The target is a GIY-YIG nuclease family protein from Brachybacterium.

Target sequence: MSRRHTHFVYRCLDTEGRVIYVGCTKDVAARMKQHGKTGIAEQTHRLRVTVHPSRDTALEVEREQIALHEPRLNRQIYLMDIASWPEAKLRERLQAELKRRPRVHFRGDANSAIRCLRREYARRFGPMTPTPGSKEQA

Starting binder sequence: LPSREHVRRVFAGFRRAYEEAKELAKDDPAERAEIDRELAGVERMLKRYRLRGVVVEYAKAENLRPNGEISPDAV

Predicted structure:
């Protein structure tokens, strides 16, 4: 097993210059290949990369960038200041996450994007009113 | 279809990033060899996958401002 020290932090930007994904990896080109399978690469117009001497340094930068940009394709919702989001933004993001194929992480994954968004919505606004025509309502 | 010049520009962006990684690993021959191998494969990747429309920019970590912006001299 290789003990790779240097790591890349990268930001995927769309055509309007918005940061839509932030990641950390030892091999950024190989990581972008993997993103081609999930559609992140398709939505990426510009890739900005920084290089860091250690995994821990790179992970801290990644977390800072996710907190700063709140990228729509990152699922680390717990890093984002969702308590400051207007109700409509919180609802829209939860609906978007519900349409994505969820990772099955049942046991104690408090960082689940859907779980974090539901908890914050309920805390601030009470139970979510079902969207007209939703399967969950029928 | 991407032009040869476009492919060269995208490769040059990746190359700068991997070369900086090698500089950070200047005292680790095994890591430098791993990075060289990874860079050698990047051109194949660019021909086969949908990164063809992507502009790659490199910046040193020291040029990243606390607010996430990149210094003007980051090329």
């Amino acid at each position: 097993m290789s003990r790779r020290h240097t790591h890349f932090v990268y930001r995927c930007l769309d055509t309007e210059g918005r940061v839509i994904y932030v990641g950390c990896t030892k091999d950024v080109a190989a990581r972008m290949k993997q993103h081609g399978k999930t559609g992140i690469a398709e939505q990426t117009h510009r890739l900005r990369v920084t290089v860091h001497p250690s995994r821990d340094t790179a992970l801290e930068v990644e977390r800072e960038q996710i907190a700063l940009h709140e990228p729509r394709l990152n699922r680390q919702i717990y890093l984002m200041d969702i308590a400051s989001w207007p109700e409509a933004k919180l609802r829209e993001r939860l609906q978007a996450e519900l349409k994505r194929r969820p990772r099955v992480h049942f046991r104690g994954d408090a960082n689940s994007a859907i779980r974090c968004l539901r908890r914050e919505y309920a805390r601030r606004f009470g139970p979510m009113t079902p969207t007209p025509g939703s399967k969950e309502q029928a | 279809l991407p032009s040869r010049e476009h492919v060269r520009r995208v490769f040059a962006g990746f190359r700068r990033a991997y070369e900086e990684a090698k500089e950070l690993a200047k005292d680790d021959p095994a890591e430098r060899a791993e990075i060289d191998r990874e860079l050698a494969g990047v051109e194949r990747m660019l021909k086969r996958y949908r990164l063809r429309g992507v502009v790659v920019e490199y910046a040193k970590a020291e040029n990243l401002r606390p607010n996430g912006e990149i210094s003007p001299d980051a090329v």

All structures and binding outcomes described here are computational predictions, not experimental measurements.

## Round 1: V56K

The V56K variant probably binds far less strongly than the starting binder, which remains the working design. V56 lies in the binder's strand and rests against target L47. With lysine, the complex can no longer be modelled reliably. A long, charged side chain is likely a poor replacement for a compact, branched one beside this leucine.

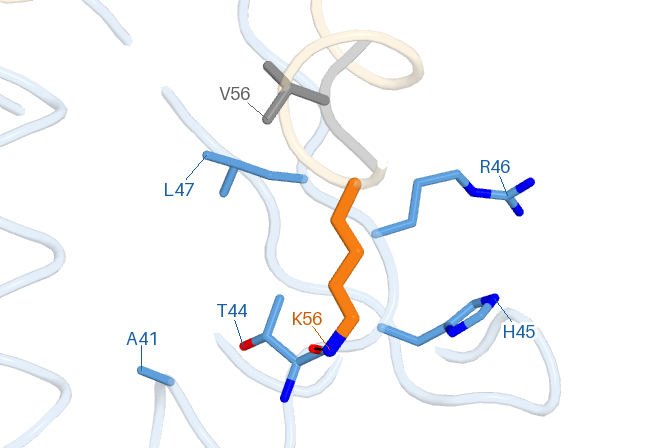
V56K near target H45, R46 and L47, with the old side chain in gray, the new one in orange and target residues in blue. Throughout, dashed lines are the polar contacts of just the one model drawn; the text follows the consensus of the predictions, so the two can differ.

## Round 2: Y18Q

In simulations of the complex, the Y18Q variant is predicted to bind more favorably and becomes the working design. Y18, in the binder's first helix, lies against target F8, D27 and V28 and hydrogen bonds to D27 and the backbone of V28 and A29. Glutamine gives these up and only grazes target K26.

Nearby contacts rearrange. Binder F14 trades target A29 and L47 for F8 and V49, binder M45 reaches target V28, and binder E20 leaves target V51. Removing the bulky ring may let the helices settle better on this nonpolar surface, outweighing the lost hydrogen bonds.

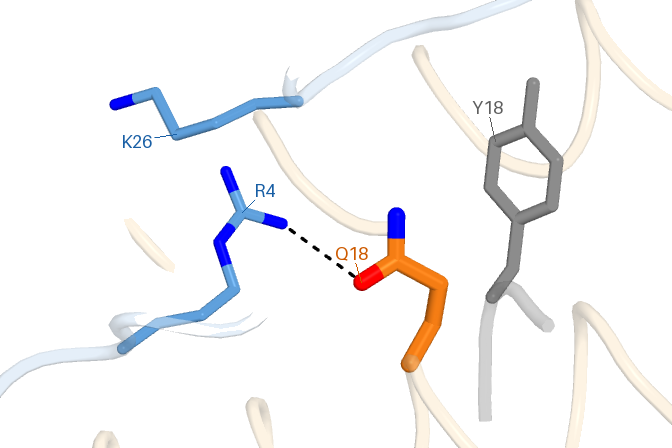
Y18Q near target R4 and K26, with the old binder laid onto the new pose.

## Round 3: E31Q

Against the working design, E31Q is predicted to be much weaker and is discarded. E31, in the binder's second helix, forms a salt bridge with target R4. Glutamine keeps the shape but removes the charge, and no dependable pose emerges, suggesting that the charge matters at this stage.

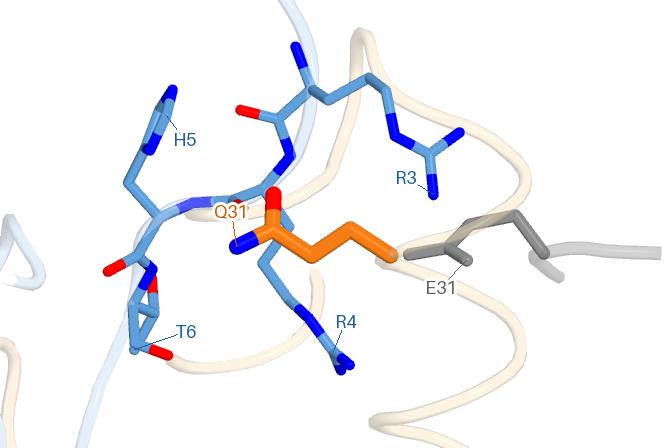
E31Q near target R4, H5 and T6, with the variant laid onto the earlier design's pose.

## Round 4: E38W

The E38W variant probably binds much less strongly and is not kept. E38, also in the binder's second helix, forms a salt bridge with target R4 while touching the like-charged target D27. With tryptophan, the binder's placement becomes uncertain. The large ring may fit poorly among these polar neighbors.

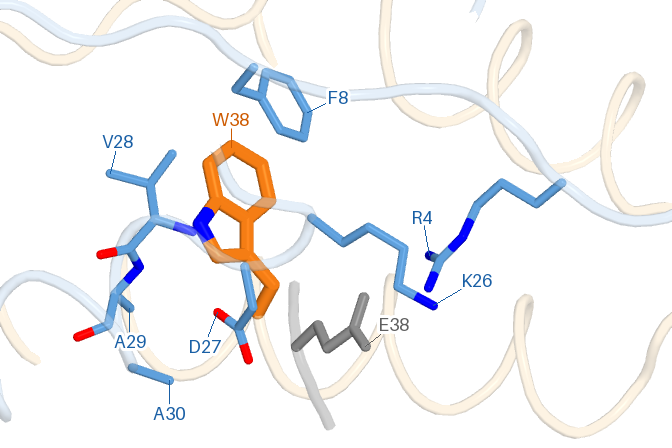
E38W near target R4, K26 and D27, with the variant laid onto the earlier design's pose.

## Round 5: Y58L

In simulations, the Y58L variant is predicted to bind far less favorably than the working design, so tyrosine stays. From the binder's strand, Y58 covers target F8, V49 and V51. The leucine variant has no reliable pose. Although nonpolar, leucine presumably lacks the reach and shape with which tyrosine spans this patch.

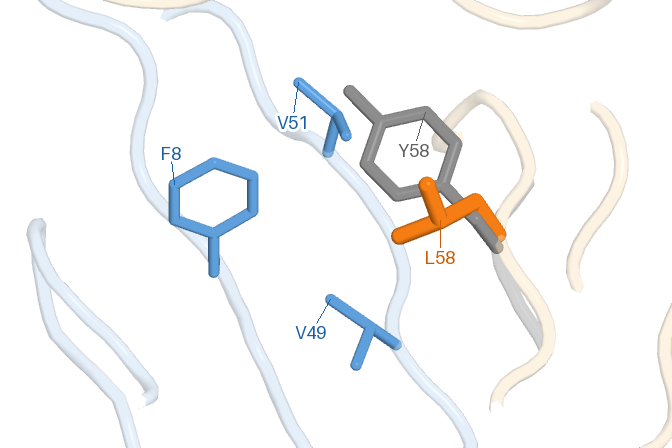
Y58L near target F8, V49 and V51.

## Round 6: F14W

F14W is predicted to be much weaker than the working design and is dropped. F14, in the binder's first helix, nestles against target F8, V28 and V49. Tryptophan preserves aromatic character, yet the complex is no longer well defined. The larger ring may not fit the space that phenylalanine fills.

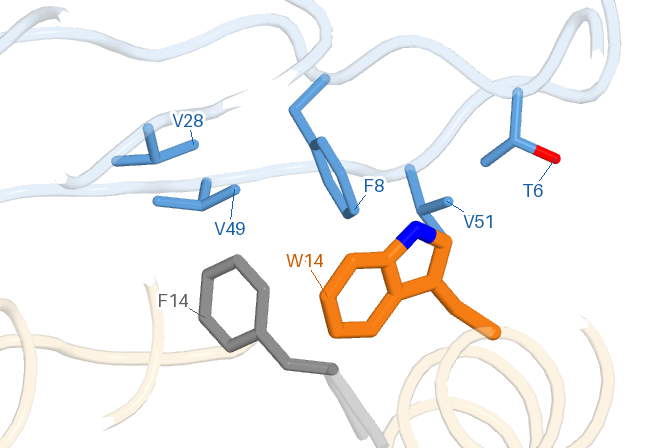
F14W near target F8, V28 and V49, with the variant laid onto the earlier design's pose.

## Round 7: R52L

The R52L variant probably binds far less strongly and is set aside. R52, at the end of the binder's second helix, hydrogen bonds to the backbone of target A41. Leucine has no side-chain donor, and the variant cannot be placed with confidence. The bond may help anchor this end of the helix.

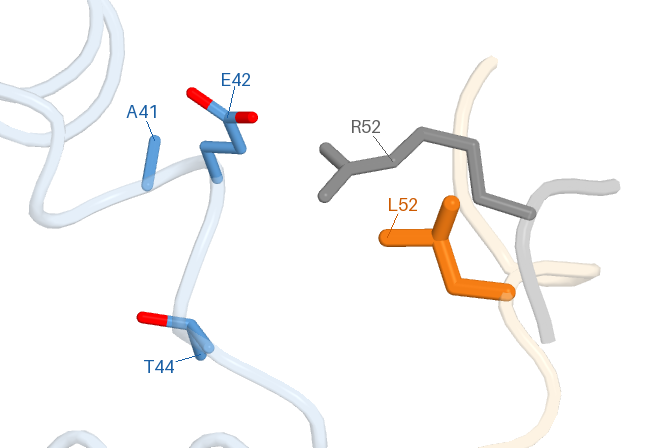
R52L near target A41, E42 and T44, with the variant laid onto the earlier design's pose.

## Round 8: G68S

From simulations, the G68S variant is expected to bind about as favorably as the working design, which is unchanged. G68, in a binder loop, hydrogen bonds through its backbone to target R11. Serine bonds to R11 through its side chain and to target R48 through its backbone. This brings no clear gain, perhaps because such bonds compete with water.

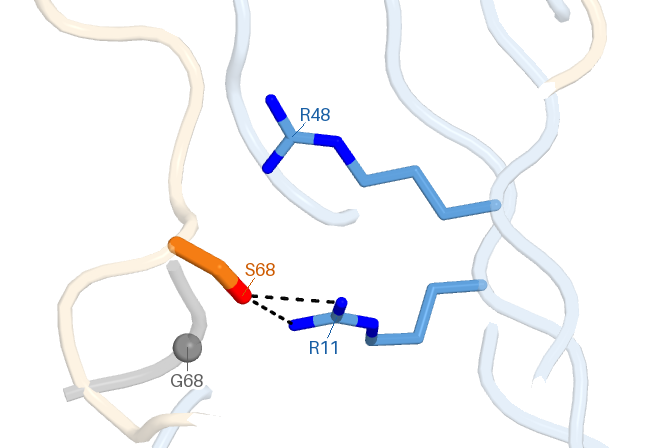
G68S near target R11 and R48, with the old binder laid onto the new pose.

## Round 9: E57D

Relative to the working design, E57D is predicted to be far weaker, so glutamate stays. E57, in the binder's strand, forms salt bridges with target R46 and R48, while its backbone pairs with target L47 and V49. Aspartate keeps the charge but yields no trustworthy pose. Being shorter by a methylene group, it may not reach the arginines properly.

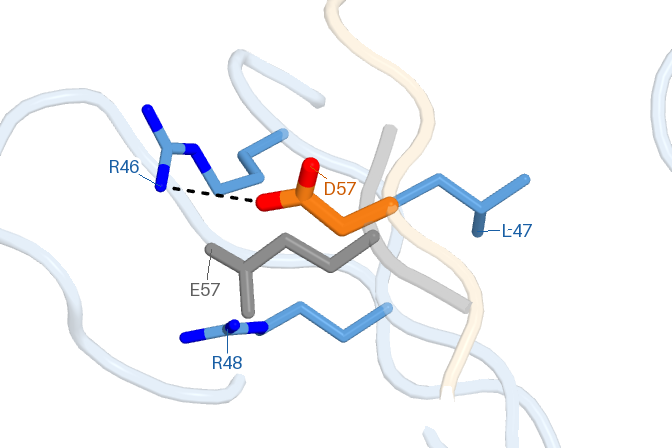
E57D near target R46, L47 and R48.

## Round 10: V54K

The V54K variant probably binds much less strongly and is not adopted. V54, in the loop leading into the binder's strand, contacts target H45. With lysine, the prediction does not settle on a binding mode. Losing the compact nonpolar contact and adding positive charge near target R46 could both contribute.

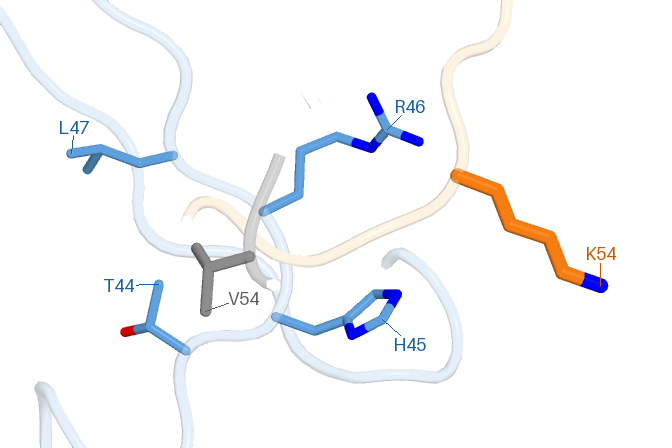
V54K near target H45 and R46, with the variant laid onto the earlier design's pose.

## Round 11: A59Y

In the modelled complex, the A59Y variant binds about as favorably as the working design, and alanine is retained. A59, in the binder's strand, makes backbone hydrogen bonds with target V49 and V51. Tyrosine preserves them but adds no contact, while binder K60 loses touch with target V51 and binder I70 with target R48. The position appears to act through its backbone.

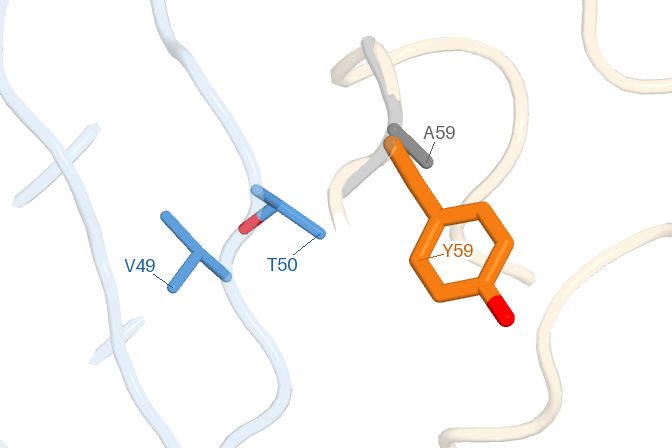
A59Y near target V49 and T50.

## Round 12: E57R

Against the working design, E57R is predicted to be much weaker and is discarded. Arginine replaces the binder glutamate that pairs with target R46 and R48, and no reliable pose remains. Repulsion in place of attraction is the likely cause. Taken with E57D, this suggests that the site needs both negative charge and sufficient length.

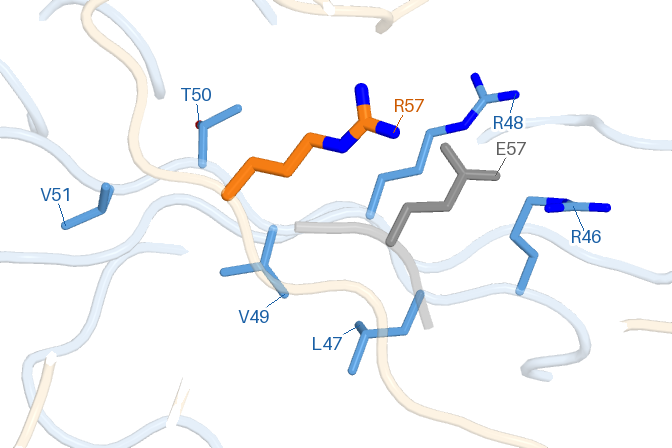
E57R near target R46 and R48, with the variant laid onto the earlier design's pose.

## Round 13: A61Y

The A61Y variant probably binds about as strongly as the working design and is not carried forward. A61, just past the binder's strand, makes a backbone hydrogen bond with target V51 and touches target H52. Tyrosine keeps both interactions and also reaches target P53. That extra contact may be too peripheral to matter.

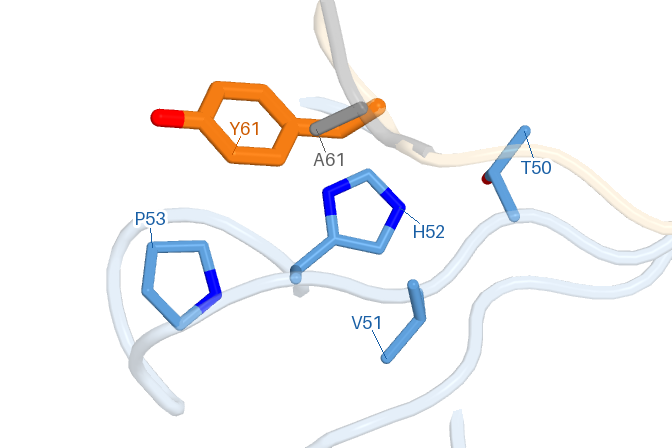
A61Y near target V51, H52 and P53.

## Round 14: L64S

In simulations, the L64S variant is predicted to bind far less favorably than the working design, so leucine stays. L64, in the loop after the binder's strand, leans on target T50. Serine is smaller and polar, and it leaves the binder's position unresolved. Nonpolar cover over T50 may help hold the loop against the target.

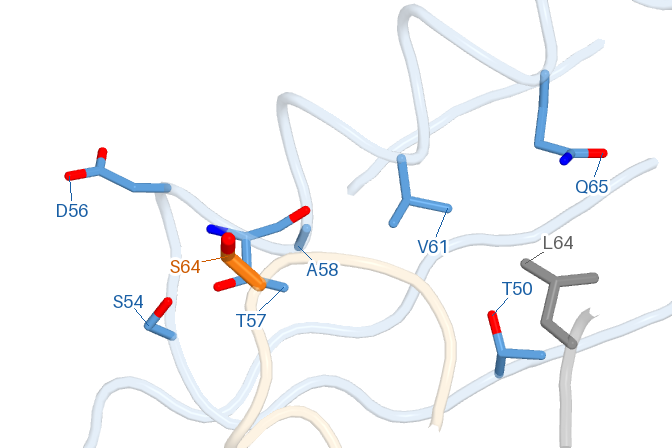
L64S near target T50, T57 and V61, with the variant laid onto the earlier design's pose.

## Round 15: A59G

A59G is predicted to be roughly equivalent to the working design, which stands. Glycine keeps the backbone hydrogen bonds that binder A59 makes with target V49 and V51, although binder G68 loses its bond to target R11. Tolerance of both glycine and tyrosine suggests that the side chain here contributes little.

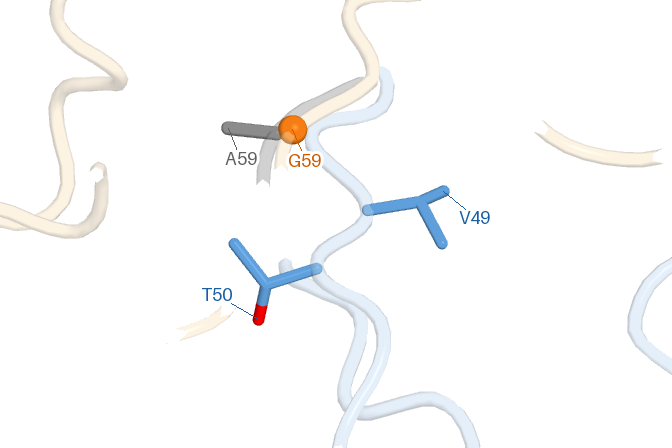
A59G near target V49 and T50.

## Round 16: Y58F

The Y58F variant probably binds far less strongly and is dropped. Phenylalanine keeps the tyrosine's contacts with target F8 and V49 but no longer reaches V51. Binder F14 also loses target V28 and V49, and binder K60 loses target V51. Removing only a hydroxyl thus seems to loosen the surrounding cluster. The contacts do not reveal why, since that hydroxyl shows no hydrogen bond to the target.

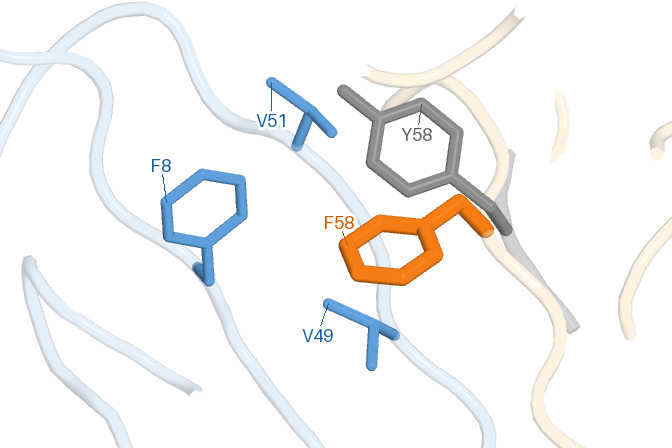
Y58F near target F8, V49 and V51.

## Round 17: K60L

In the modelled complex, the K60L variant binds about as favorably as the working design, and lysine is retained. K60, at the end of the binder's strand, rests against target V51. Leucine merely brushes target T50 and V51. Neither the charge nor a close side-chain contact appears essential here.

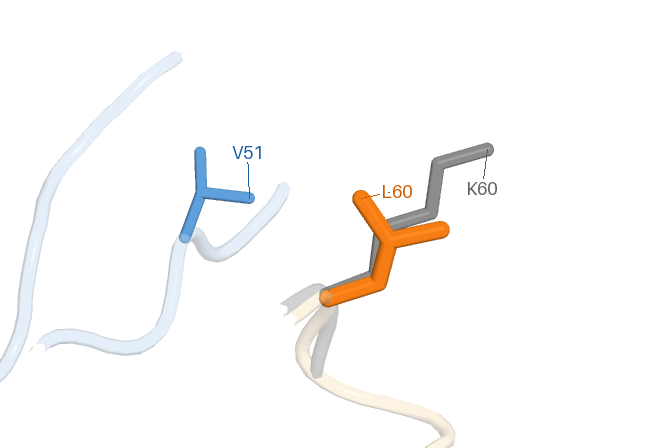
K60L near target V51.

## Round 18: E38Q

Against the working design, E38Q is predicted to be stronger and is carried forward. Glutamine gives up the salt bridge from binder E38 to target R4, but keeps the contact with target D27 without the opposing negative charge. Binder A17 gains a backbone hydrogen bond to target T6, while binder E34 now lies near the like-charged D27.

Relief of repulsion at position 38 plausibly outweighs the lost salt bridge. Tryptophan also removes the charge, so its poor predicted outcome more likely reflects bulk or nonpolar character.

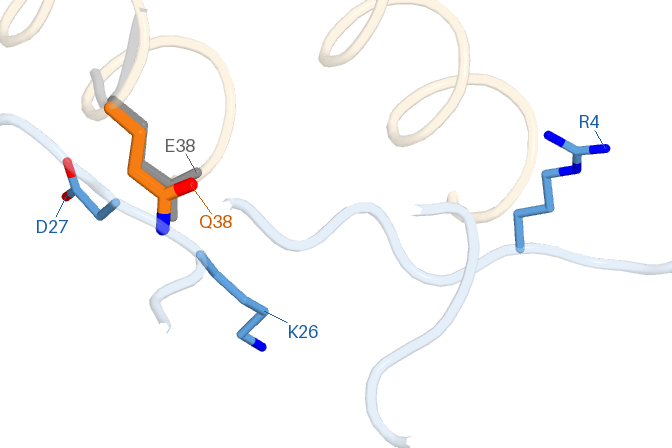
E38Q near target R4, K26 and D27.

## Round 19: V56A

The V56A variant probably binds much less strongly than the working design and is not kept. Alanine trims away the branches with which binder V56 meets target L47, and the complex cannot be modelled dependably. With V56K, this points to a need for valine's close nonpolar fit, and perhaps its preference for strands.

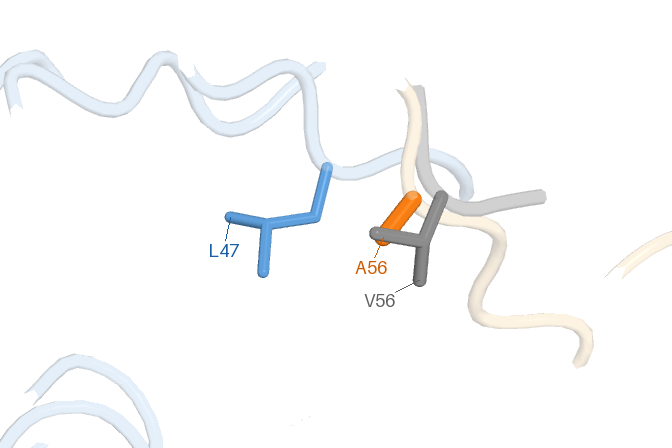
V56A near target L47.

## Final design and target preferences

The best design carries Y18Q+E38Q. It has a confidently modelled interface and is predicted to bind far more favorably than the starting binder.

Final binder sequence: LPSREHVRRVFAGFRRAQEEAKELAKDDPAERAEIDRQLAGVERMLKRYRLRGVVVEYAKAENLRPNGEISPDAV

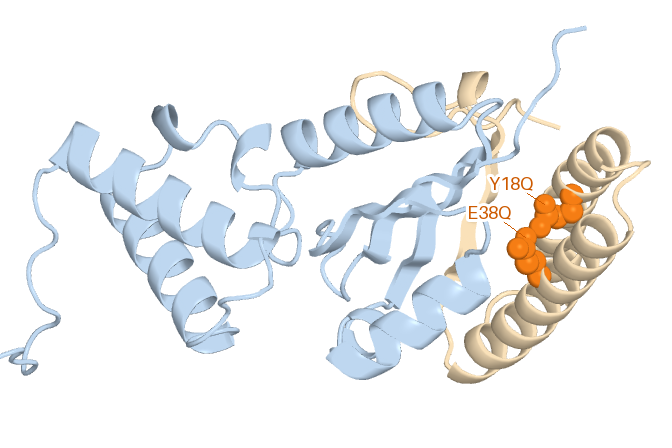
The final complex, with the target in pale blue, the binder in pale orange and side chains that differ from the start as orange spheres.

The predictions favor a binder strand whose backbone pairs with target H45, L47, V49 and V51, supported by closely fitted nonpolar contacts. These come from binder V54 at target H45, binder V56 at target L47 and binder L64 at target T50, while binder F14 and Y58 share the patch around target F8 and V49. Lysine at 54 or 56, smaller side chains at 56 or 64, tryptophan at 14, and leucine or even phenylalanine at 58 are all strongly disfavored.

Among polar positions, the predictions favor glutamate at binder 57, facing target R46 and R48, and arginine at binder 52 for the backbone of target A41. Binder E31 also appears worth keeping, although its salt bridge to target R4 is not evident in the final model. Near target K26 and D27, neutral glutamine is preferred to tyrosine at binder 18 and to glutamate or tryptophan at binder 38. Binder positions 59, 60, 61 and 68 tolerate the substitutions tried, with no predicted gain.